The target was large ribosomal subunit protein uL10 from Verrucomicrobiota.

Target sequence: MRPEKKYLVEEARNRLSASDFLFLVNFTGVTVSDVAAFRAALAAVGAQYHVIKNSILEIAAKELNLPDISSALAGPTGVISGGSDAAAVAKAVSEFFKTRENSEIKLGIFDEKVISKEEVIHLGSLPSLPEMRAKLLSLINTPASQLVRVVFMRVEKLEGGDAPAAEQA

Starting binder, a minibinder of 64 residues and the first baseline: GEERERAAKITLEYLKMLYYHMGMSKKQVKKEYEELREDVIKYYGDNAKDSLYILDQQYERFLQ

Predicted starting complex, target first:
Amino acid sequence: MRPEKKYLVEEARNRLSASDFLFLVNFTGVTVSDVAAFRAALAAVGAQYHVIKNSILEIAAKELNLPDISSALAGPTGVISGGSDAAAVAKAVSEFFKTRENSEIKLGIFDEKVISKEEVIHLGSLPSLPEMRAKLLSLINTPASQLVRVVFMRVEKLEGGDAPAAEQA
Amino acid sequence: GEERERAAKITLEYLKMLYYHMGMSKKQVKKEYEELREDVIKYYGDNAKDSLYILDQQYERFLQ
């Protein structure tokens, strides 16, 4: 392998391993000013956006033993990686691509599995801990089920720092 | 009814929030599910059956 290609593959590997999840997008028709806004939104959740050649991305993904992403390697590819809150990153990605006609989410990888565009959008819709608390409060103030009340008590424990006993996987 | 559907939906969203937002492992989410289950039994005793059924169904869906 030529030295310059080896360097590009190494950079791609670093991007792909920056977090336990990543998202691939087609950025056709995205303007420079749109990219700046997108980078700012991703930075707010600790993530980064990088354009990577498909040939380089394919090699890096195989070296990392990632699931098969060959279906996403058509057309220009942007890689979103980094951060600790996968659903928050998915929300930023989903909101950016929601109104665009010529660009779209290709797929994601989470927990060593490929997730579809539709699943990435679903991840972006999941409530955060504060949003969960607000939802539960709304339900408790109506004729609510017994289960909703207990889930609310569990959320209060998490907010108070009484997390479930930690266990190494 | 509608309240059962809401309880099911928010319970699944809670389990997914632990996993996808908070970064809990599958093992940690399982532990939280078990503690949640114990709390349902503790609070409702003989009246817990419907809540446990809903909870168990949502945990199975989370695993898929």
């Amino acid at each position: 392998m030529r030295p310059e290609k080896k360097y590009l593959v190494e950079e791609a590997r670093n991007r792909l391993s920056a977090s336990d999840f990543l998202f691939l997008v087609n950025f056709t028709g995205v303007t420079v000013s749109d990219v700046a806004a997108f980078r700012a939104a991703l930075a707010a959740v600790g993530a980064q956006y990088h354009v990577i050649k498909n040939s380089i991305l394919e090699i890096a993904a195989k070296e990392l033993n990632l699931p098969d992403i060959s279906s996403a390697l058509a057309g220009p590819t942007g890689v979103i990686s980094g951060g600790s809150d996968a659903a928050a990153v998915a929300k930023a990605v989903s909101e950016f691509f929601k109104t665009r006609e010529n660009s779209e989410i290709k797929l994601g990888i989470f927990d060593e599995k490929v997730i579809s565009k539709e699943e990435v959008i679903h991840l972006g819709s999941l409530p955060s801990l504060p949003e969960m608390r607000a939802k539960l409060l709304s339900l408790i103030n109506t004729p609510a089920s017994q289960l909703v009340r207990v889930v609310f008590m569990r959320v209060e424990k998490l907010e108070g720092g009484d997390a479930p006993a930690a266990e190494q996987a | 009814g509608e309240e059962r559907e809401r309880a099911a939906k928010i319970t699944l969203e809670y389990l997914k929030m632990l996993y996808y937002h908070m970064g809990m492992s599958k093992k940690q989410v399982k532990k939280e599910y078990e503690e949640l289950r114990e709390d349902v039994i503790k609070y409702y005793g003989d009246n817990a059956k419907d809540s446990l059924y809903i909870l168990d169904q949502q945990y199975e869906r989370f695993l898929q």

The structures and the outcomes below were all computed, not measured: each is a model's prediction, judged at the interface it built.

### Variant 1: M17F, L55N

In the baseline, Met17 on the binder's first helix sat against target Ser128 and Leu129, while Leu55 on the third helix covered target Leu147. The pair of edits was predicted to destabilize the complex severely, and the baseline was kept. The model settled on no reliable placement for either new side chain, so new contacts cannot be described. One plausible factor is the polar Asn55 replacing a greasy residue beside Leu147.

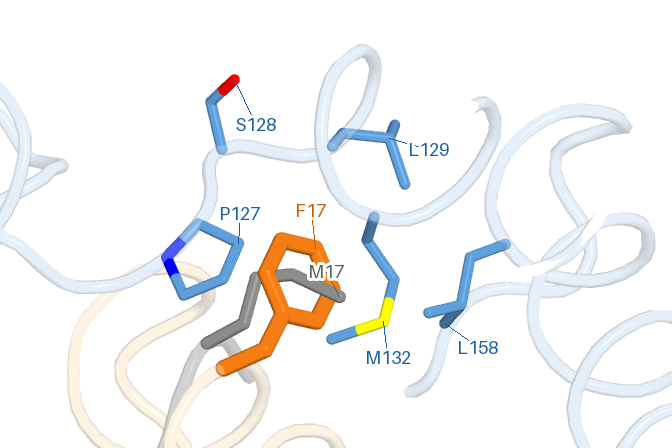
Close-up of M17F near target Ser128, Leu129 and Met132, with the old side chain in gray, the new one in orange and target residues in blue. Only one of the repeated predictions is pictured each time, with dashes for its possible hydrogen bonds; the text goes by what most predictions agree on, which may be fewer bonds.

### Variant 2: T11V, Y44F, K49E

Thr11, on helix 1, touched target Leu147. Tyr44, on helix 2, lay against target Gln146 and Val150, and Lys49, on helix 3, had no lasting contact. Together the edits were predicted to impair binding, and the baseline stood. Val11 and Phe44 kept their predecessors' contacts, and Glu49 gained none. Elsewhere, binder Ile10 and Tyr14 both lost target Met132, which may account for part of the decline.

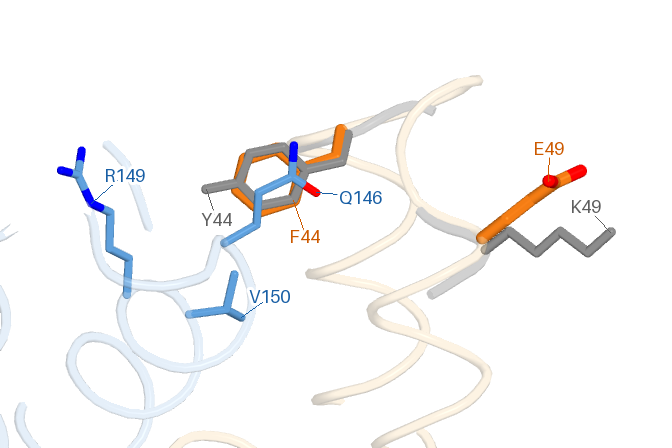
Close-up of Y44F and K49E near target Gln146, Arg149 and Val150.

### Variant 3: I10Y, K31I

Ile10, on helix 1, nestled among target Met132, Lys135, Leu136 and Leu139. Lys31, on helix 2, had no steady partner. The predicted effect of the two edits was negative, so neither was carried forward. Tyr10 still reached all four target residues, and Ile31 picked up target Ala165 and Glu167. The larger, more polar tyrosine may have suited this mostly greasy pocket less well than isoleucine.

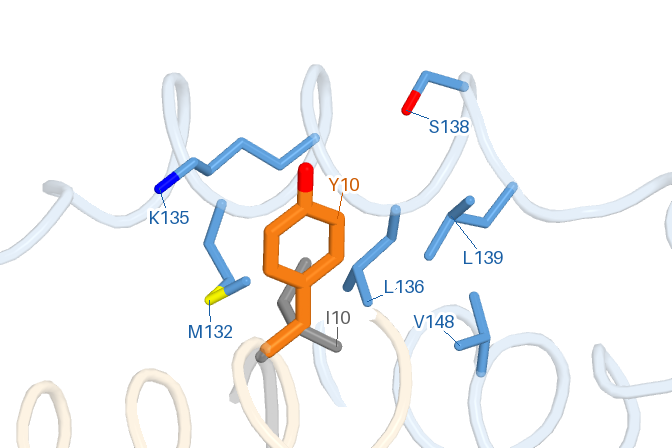
Close-up of I10Y near target Met132, Lys135, Leu136 and Leu139.

### Variant 4: A7I, K27E

Ala7, on helix 1, made only marginal contact with target Ser145, Leu147 and Val148. Lys27, on helix 2, made no stable contact. This pair was predicted to stabilize the complex, and both edits entered the baseline. Ile7 now rested firmly on Leu147 and Val148, while Glu27 still touched nothing consistently. The likely reason is the extra greasy surface at position 7, though the edits were not tested separately.

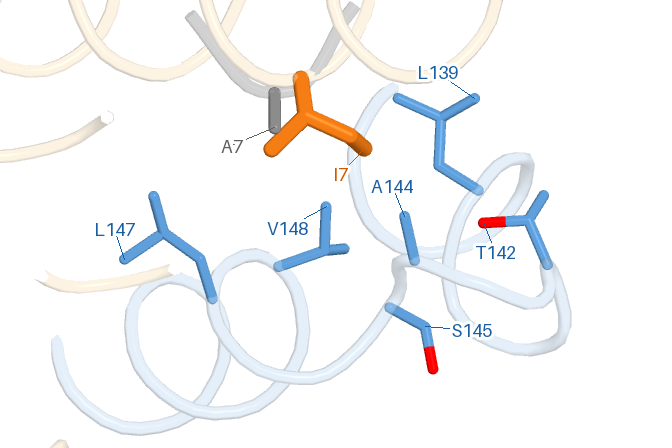
Close-up of A7I near target Ala144, Ser145, Leu147 and Val148.

### Variant 5: K16N, E32Y

Lys16, on helix 1, hydrogen-bonded to target His122 and lay along Leu126. Glu32, on helix 2, formed a salt bridge with target Arg154. Predicted binding fell sharply with both replaced, and the baseline was unchanged. Asn16 kept Leu126 but not the His122 bond; Tyr32 moved onto target Leu158 and, being uncharged, could not replace the salt bridge. Those losses probably mattered, but their shares are unknown.

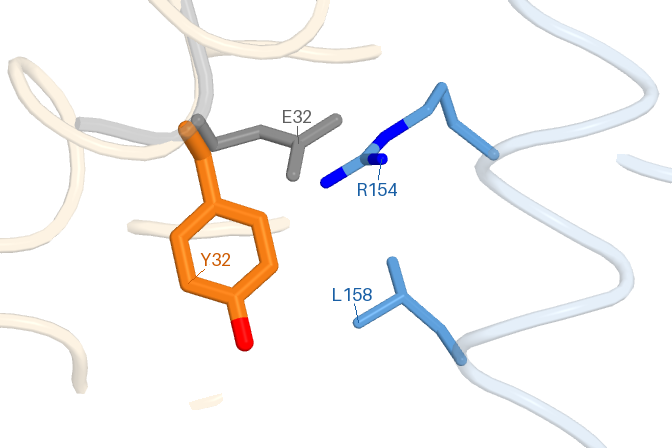
Close-up of E32Y near target Arg154 and Leu158.

### Variant 6: E13L, V40L

Glu13, on helix 1, touched target Pro127 and paired its charge with Lys135. Val40, on helix 2, sat on target Val150. These edits were predicted to destabilize the complex, and the baseline was retained. Leu13 held Pro127 but had no charge to offer Lys135, a likely cost. Leu40 spread to Gln146 and Leu147 as well as Val150, yet binder Asp39 lost its salt bridge with Arg154.

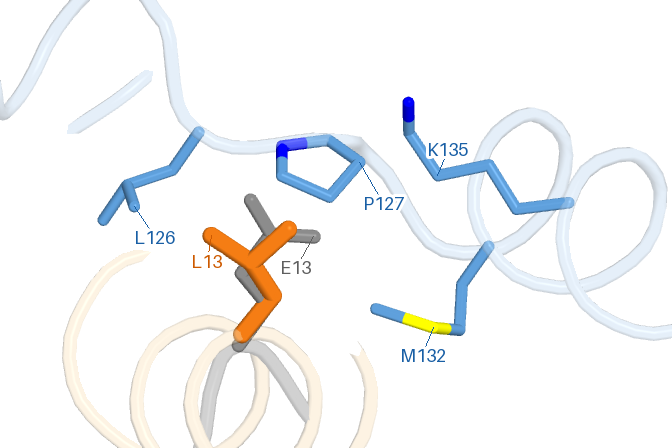
Close-up of E13L near target Pro127 and Lys135.

### Variant 7: Y20I, H21R, M22Y

These three neighbors sit on helix 1. Tyr20 covered target Phe110, Leu123 and Leu126, with backbone hydrogen bonds to Ala86 and Ala87. His21 hydrogen-bonded to Asp85 and to the backbone of Leu126 and Pro127, and Met22 met Leu158. The predicted effect was strongly negative, and all three edits were dropped. Ile20 kept the greasy contacts but not the backbone bonds, Arg21 formed salt bridges with Asp85 and Glu131, and Tyr22 added Leu129 to Leu158. New charge pairs evidently did not offset the losses in the model.

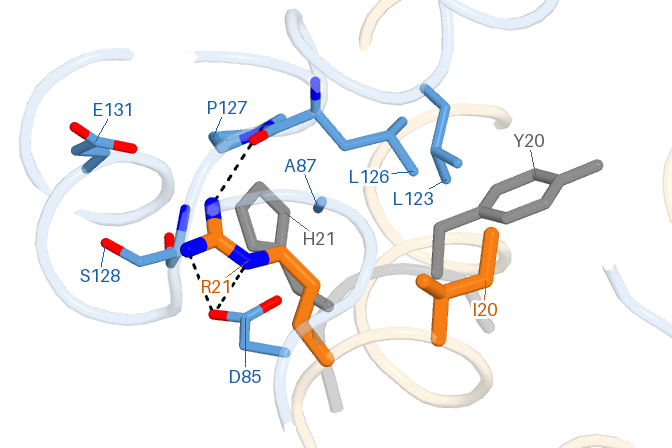
Close-up of Y20I and H21R near target Asp85, Leu123, Leu126 and Glu131.

### Variant 8: I7Y, L55A

Ile7, from the earlier A7I edit, rested on target Leu147 and Val148, and Leu55 on helix 3 also covered Leu147. Exchanging both was predicted to impair binding greatly, and the baseline remained. Tyr7 reached Leu139, Ala144, Ser145 and Val148 and hydrogen-bonded to Thr142, but it left Leu147, as did binder Thr11. Ala55 still touched Leu147. Thinner greasy cover there is a reasonable explanation.

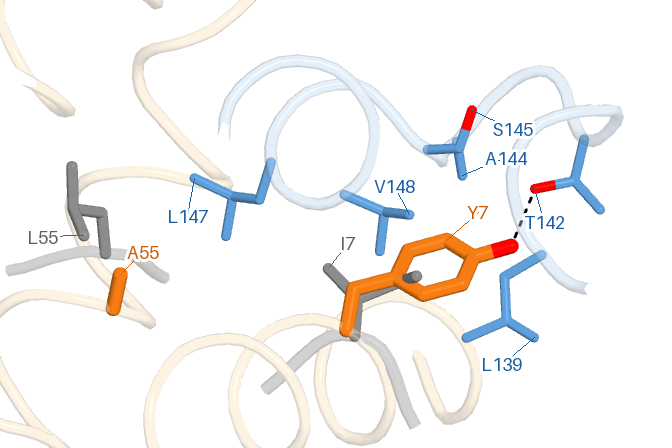
Close-up of I7Y and L55A near target Leu139, Thr142, Leu147 and Val148.

### Variant 9: E3D, E35D, S51D

Glu3, on helix 1, touched target Thr142. Glu35, on helix 2, formed a salt bridge with Arg154, and Ser51, on helix 3, only grazed Gln146 and Leu147. The trio was predicted to improve binding, and all three edits joined the baseline. Asp3 made slight contact with Pro143 and Ala144, Asp35 kept its salt bridge, and Asp51 hydrogen-bonded to Gln146 while resting on Leu147. Asp51's new polar contact is the clearest candidate for the gain, but nothing isolated it.

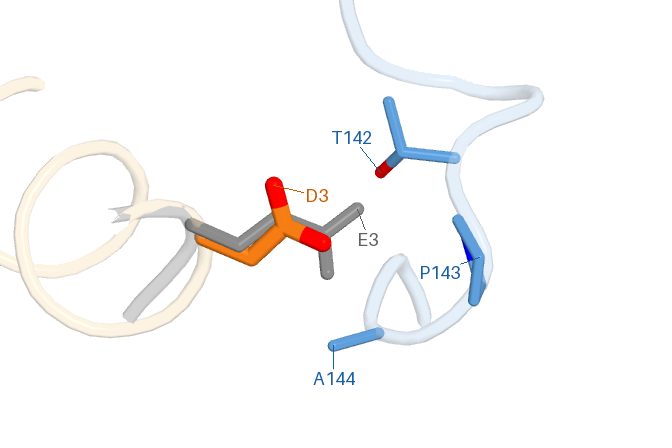
Close-up of E3D near target Thr142, Pro143 and Ala144.

### Variant 10: M22A, E32V, N47V

Met22 on helix 1 touched target Leu158, Glu32 on helix 2 bridged to Arg154, and Asn47, in a loop, hydrogen-bonded to Gln146 through its backbone. The combination was predicted to destabilize the complex by a wide margin, leaving the baseline as before. Ala22 touched nothing steadily, and Val32 and Val47 only skimmed Arg154 and Gln146. Lost greasy contact at Leu158 and lost charge pairing at Arg154 are together a likely cause.

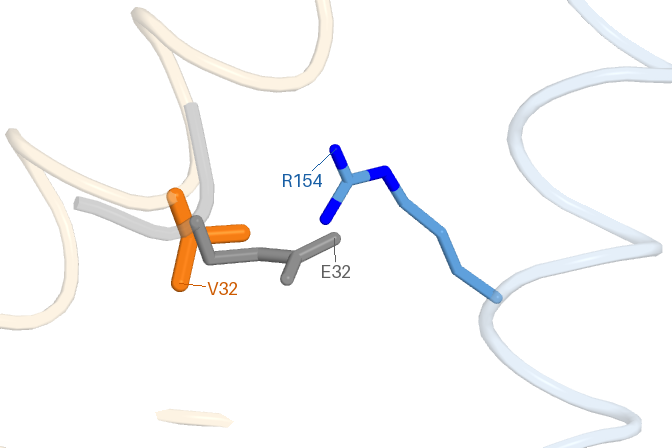
Close-up of E32V near target Arg154.

### Variant 11: Y14F, E32H

Tyr14, on helix 1, lay against target Met132, Val151, Val155 and Leu158, and Glu32 held its salt bridge with Arg154. The two edits were predicted to leave binding about where it was, and the baseline was not replaced. Phe14 kept all four contacts and added Arg154. His32 only brushed Arg154 and Leu158, and binder Asp35 lost its own salt bridge. Phe14's retained aromatic ring may have helped offset the weaker charge pairing.

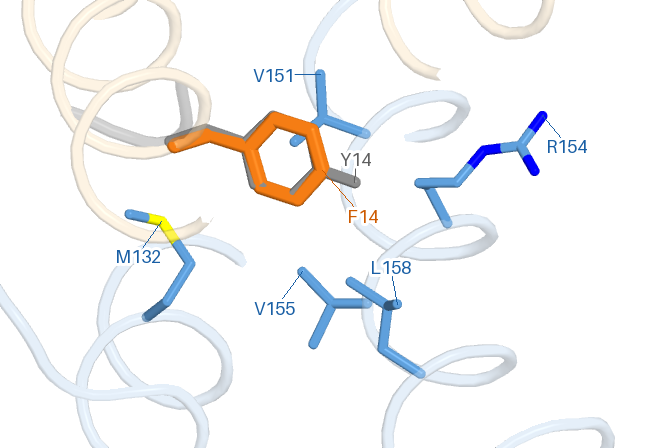
Close-up of Y14F near target Met132, Val151, Arg154, Val155 and Leu158.

### Variant 12: I10A, H21R, Y44F

Ile10 filled the site formed by target Met132, Lys135, Leu136 and Leu139. His21 bonded to Asp85 and to the backbone of Leu126 and Pro127, and Tyr44 touched Gln146 and Val150. Predicted binding was much weaker with these edits, and none was adopted. Ala10 retained only Lys135, Arg21 formed a salt bridge with Asp85, and Phe44 kept both contacts. The small alanine, too short to fill the greasy site, is a probable contributor.

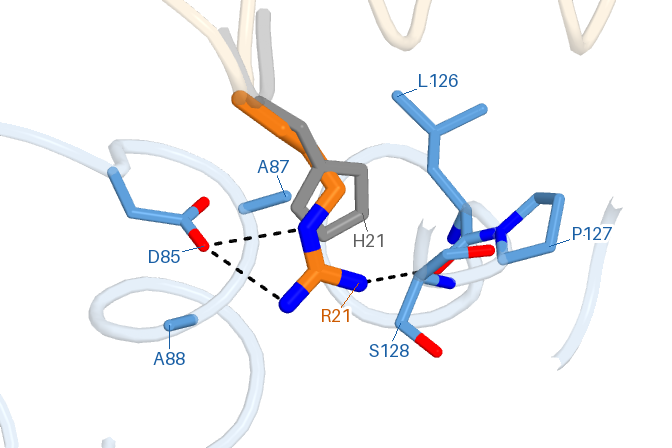
Close-up of H21R near target Asp85, Ala87, Leu126 and Pro127.

### Variant 13: E13K, Y20F

Glu13 paired with target Lys135 and touched Pro127, while Tyr20 covered Phe110, Leu123 and Leu126 and made backbone bonds to Ala86 and Ala87. This pair was predicted to impair binding heavily, and the baseline held. Phe20 preserved every listed contact. Lys13 still met Pro127 but set a positive charge close to positive Lys135, and that repulsion is the more visible explanation.

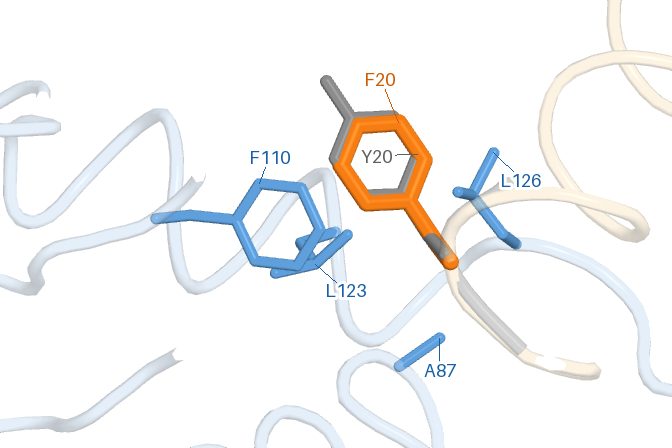
Close-up of Y20F near target Ala87, Phe110, Leu123 and Leu126.

### Variant 14: K16Q, M22P, E32S

Lys16 hydrogen-bonded to target His122 and touched Leu126, Met22 sat on Leu158, and Glu32 bridged to Arg154. Together the edits had a large negative predicted effect and were set aside. Gln16 kept both of lysine's contacts, Pro22 shifted to target Pro164, and Ser32 made no steady contact. Proline tends to disrupt helices, so M22P may have disturbed helix 1 as well as giving up Leu158.

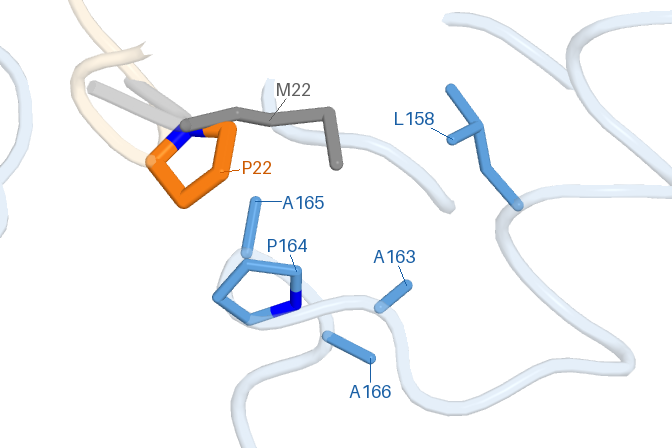
Close-up of M22P near target Leu158 and Pro164.

### Variant 15: E13V, H21W, V40I

Glu13 paired with target Lys135, His21 bonded to Asp85 and the nearby backbone, and Val40 touched Val150. The complex was predicted to be strongly destabilized, so the baseline carried on. No trustworthy arrangement emerged for the new side chains, and their contacts remain unknown. Loss of the negative charge facing Lys135 is one possible factor.

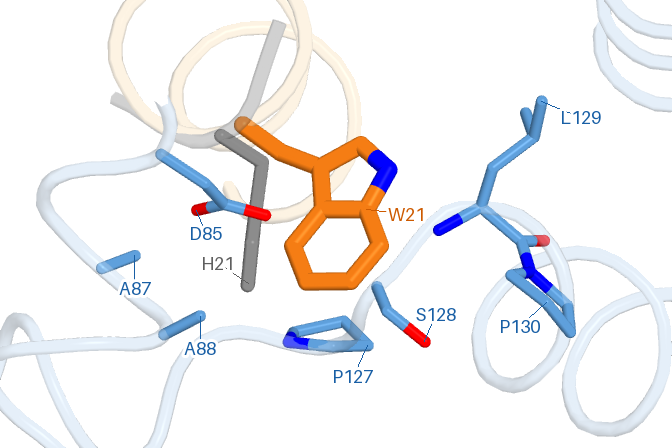
Close-up of H21W, laid onto the earlier design's pose, near target Asp85, Ala87, Pro127 and Ser128.

### Variant 16: R6K, Y20Q, Y44R

Arg6, on helix 1, lay against target Leu139. Tyr20 covered Phe110, Leu123 and Leu126, and Tyr44 covered Gln146 and Val150. Replacing all three was predicted to impair binding severely, and the baseline was kept. Again the model gave no dependable pose to interpret. Exchanging two aromatic residues for polar or charged ones at greasy surfaces would be expected to hurt.

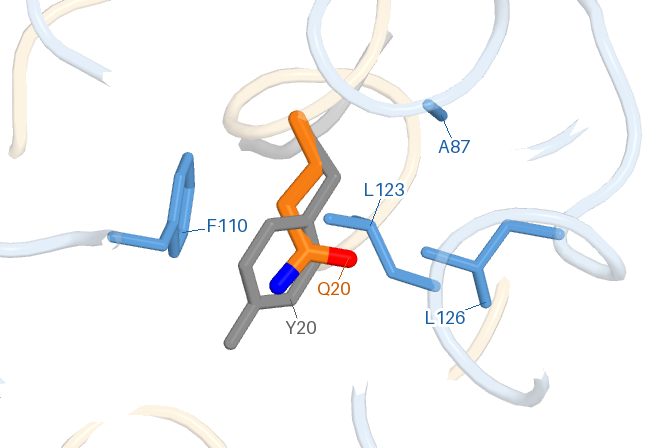
Close-up of Y20Q near target Ala87, Phe110, Leu123 and Leu126.

### The resulting design and what the target favors

The best design was the baseline set by variant 9, carrying A7I, K27E, E3D, E35D and S51D. It was predicted to bind far better than the starting binder.

Final binder: GEDRERIAKITLEYLKMLYYHMGMSKEQVKKEYEDLREDVIKYYGDNAKDDLYILDQQYERFLQ

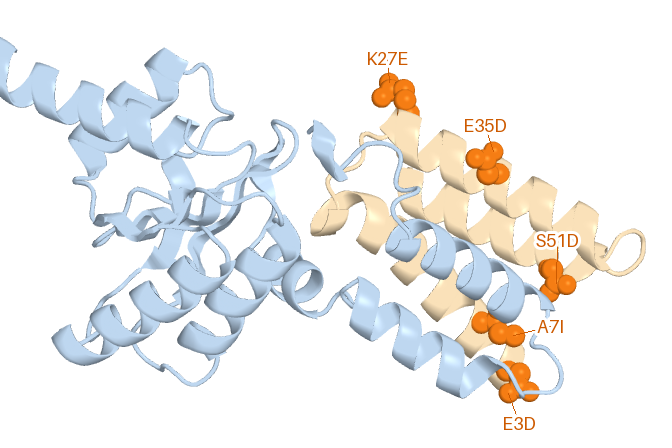
The whole final complex, with the target in pale blue, the binder in pale orange and the side chains that differ from the start as orange spheres.

The predictions favor a first helix that is greasy where it meets the target's helices. Position 10 wanted a mid-sized greasy residue: both tyrosine and alanine did worse there, in company with other edits. Position 7 appeared to favor isoleucine over alanine or tyrosine, and position 22 is best left as methionine. At position 14, phenylalanine looked tolerable. Tyr20 and His21 are best kept, since every variant that changed them fell sharply, though never through one edit alone.

Charge should answer charge. A negative residue at position 13 suits target Lys135; leucine, valine and lysine there all accompanied losses. Acidic residues at 32, 35 and 39 suit Arg154, although His32 came out even alongside Phe14, so Glu32 may not be indispensable. On helix 3, Leu55 beside Leu147 and an acidic residue at 51 near Gln146 look favorable. The things to avoid are positive charge facing Lys135, proline within helix 1, and small or polar replacements where the binder covers greasy target residues.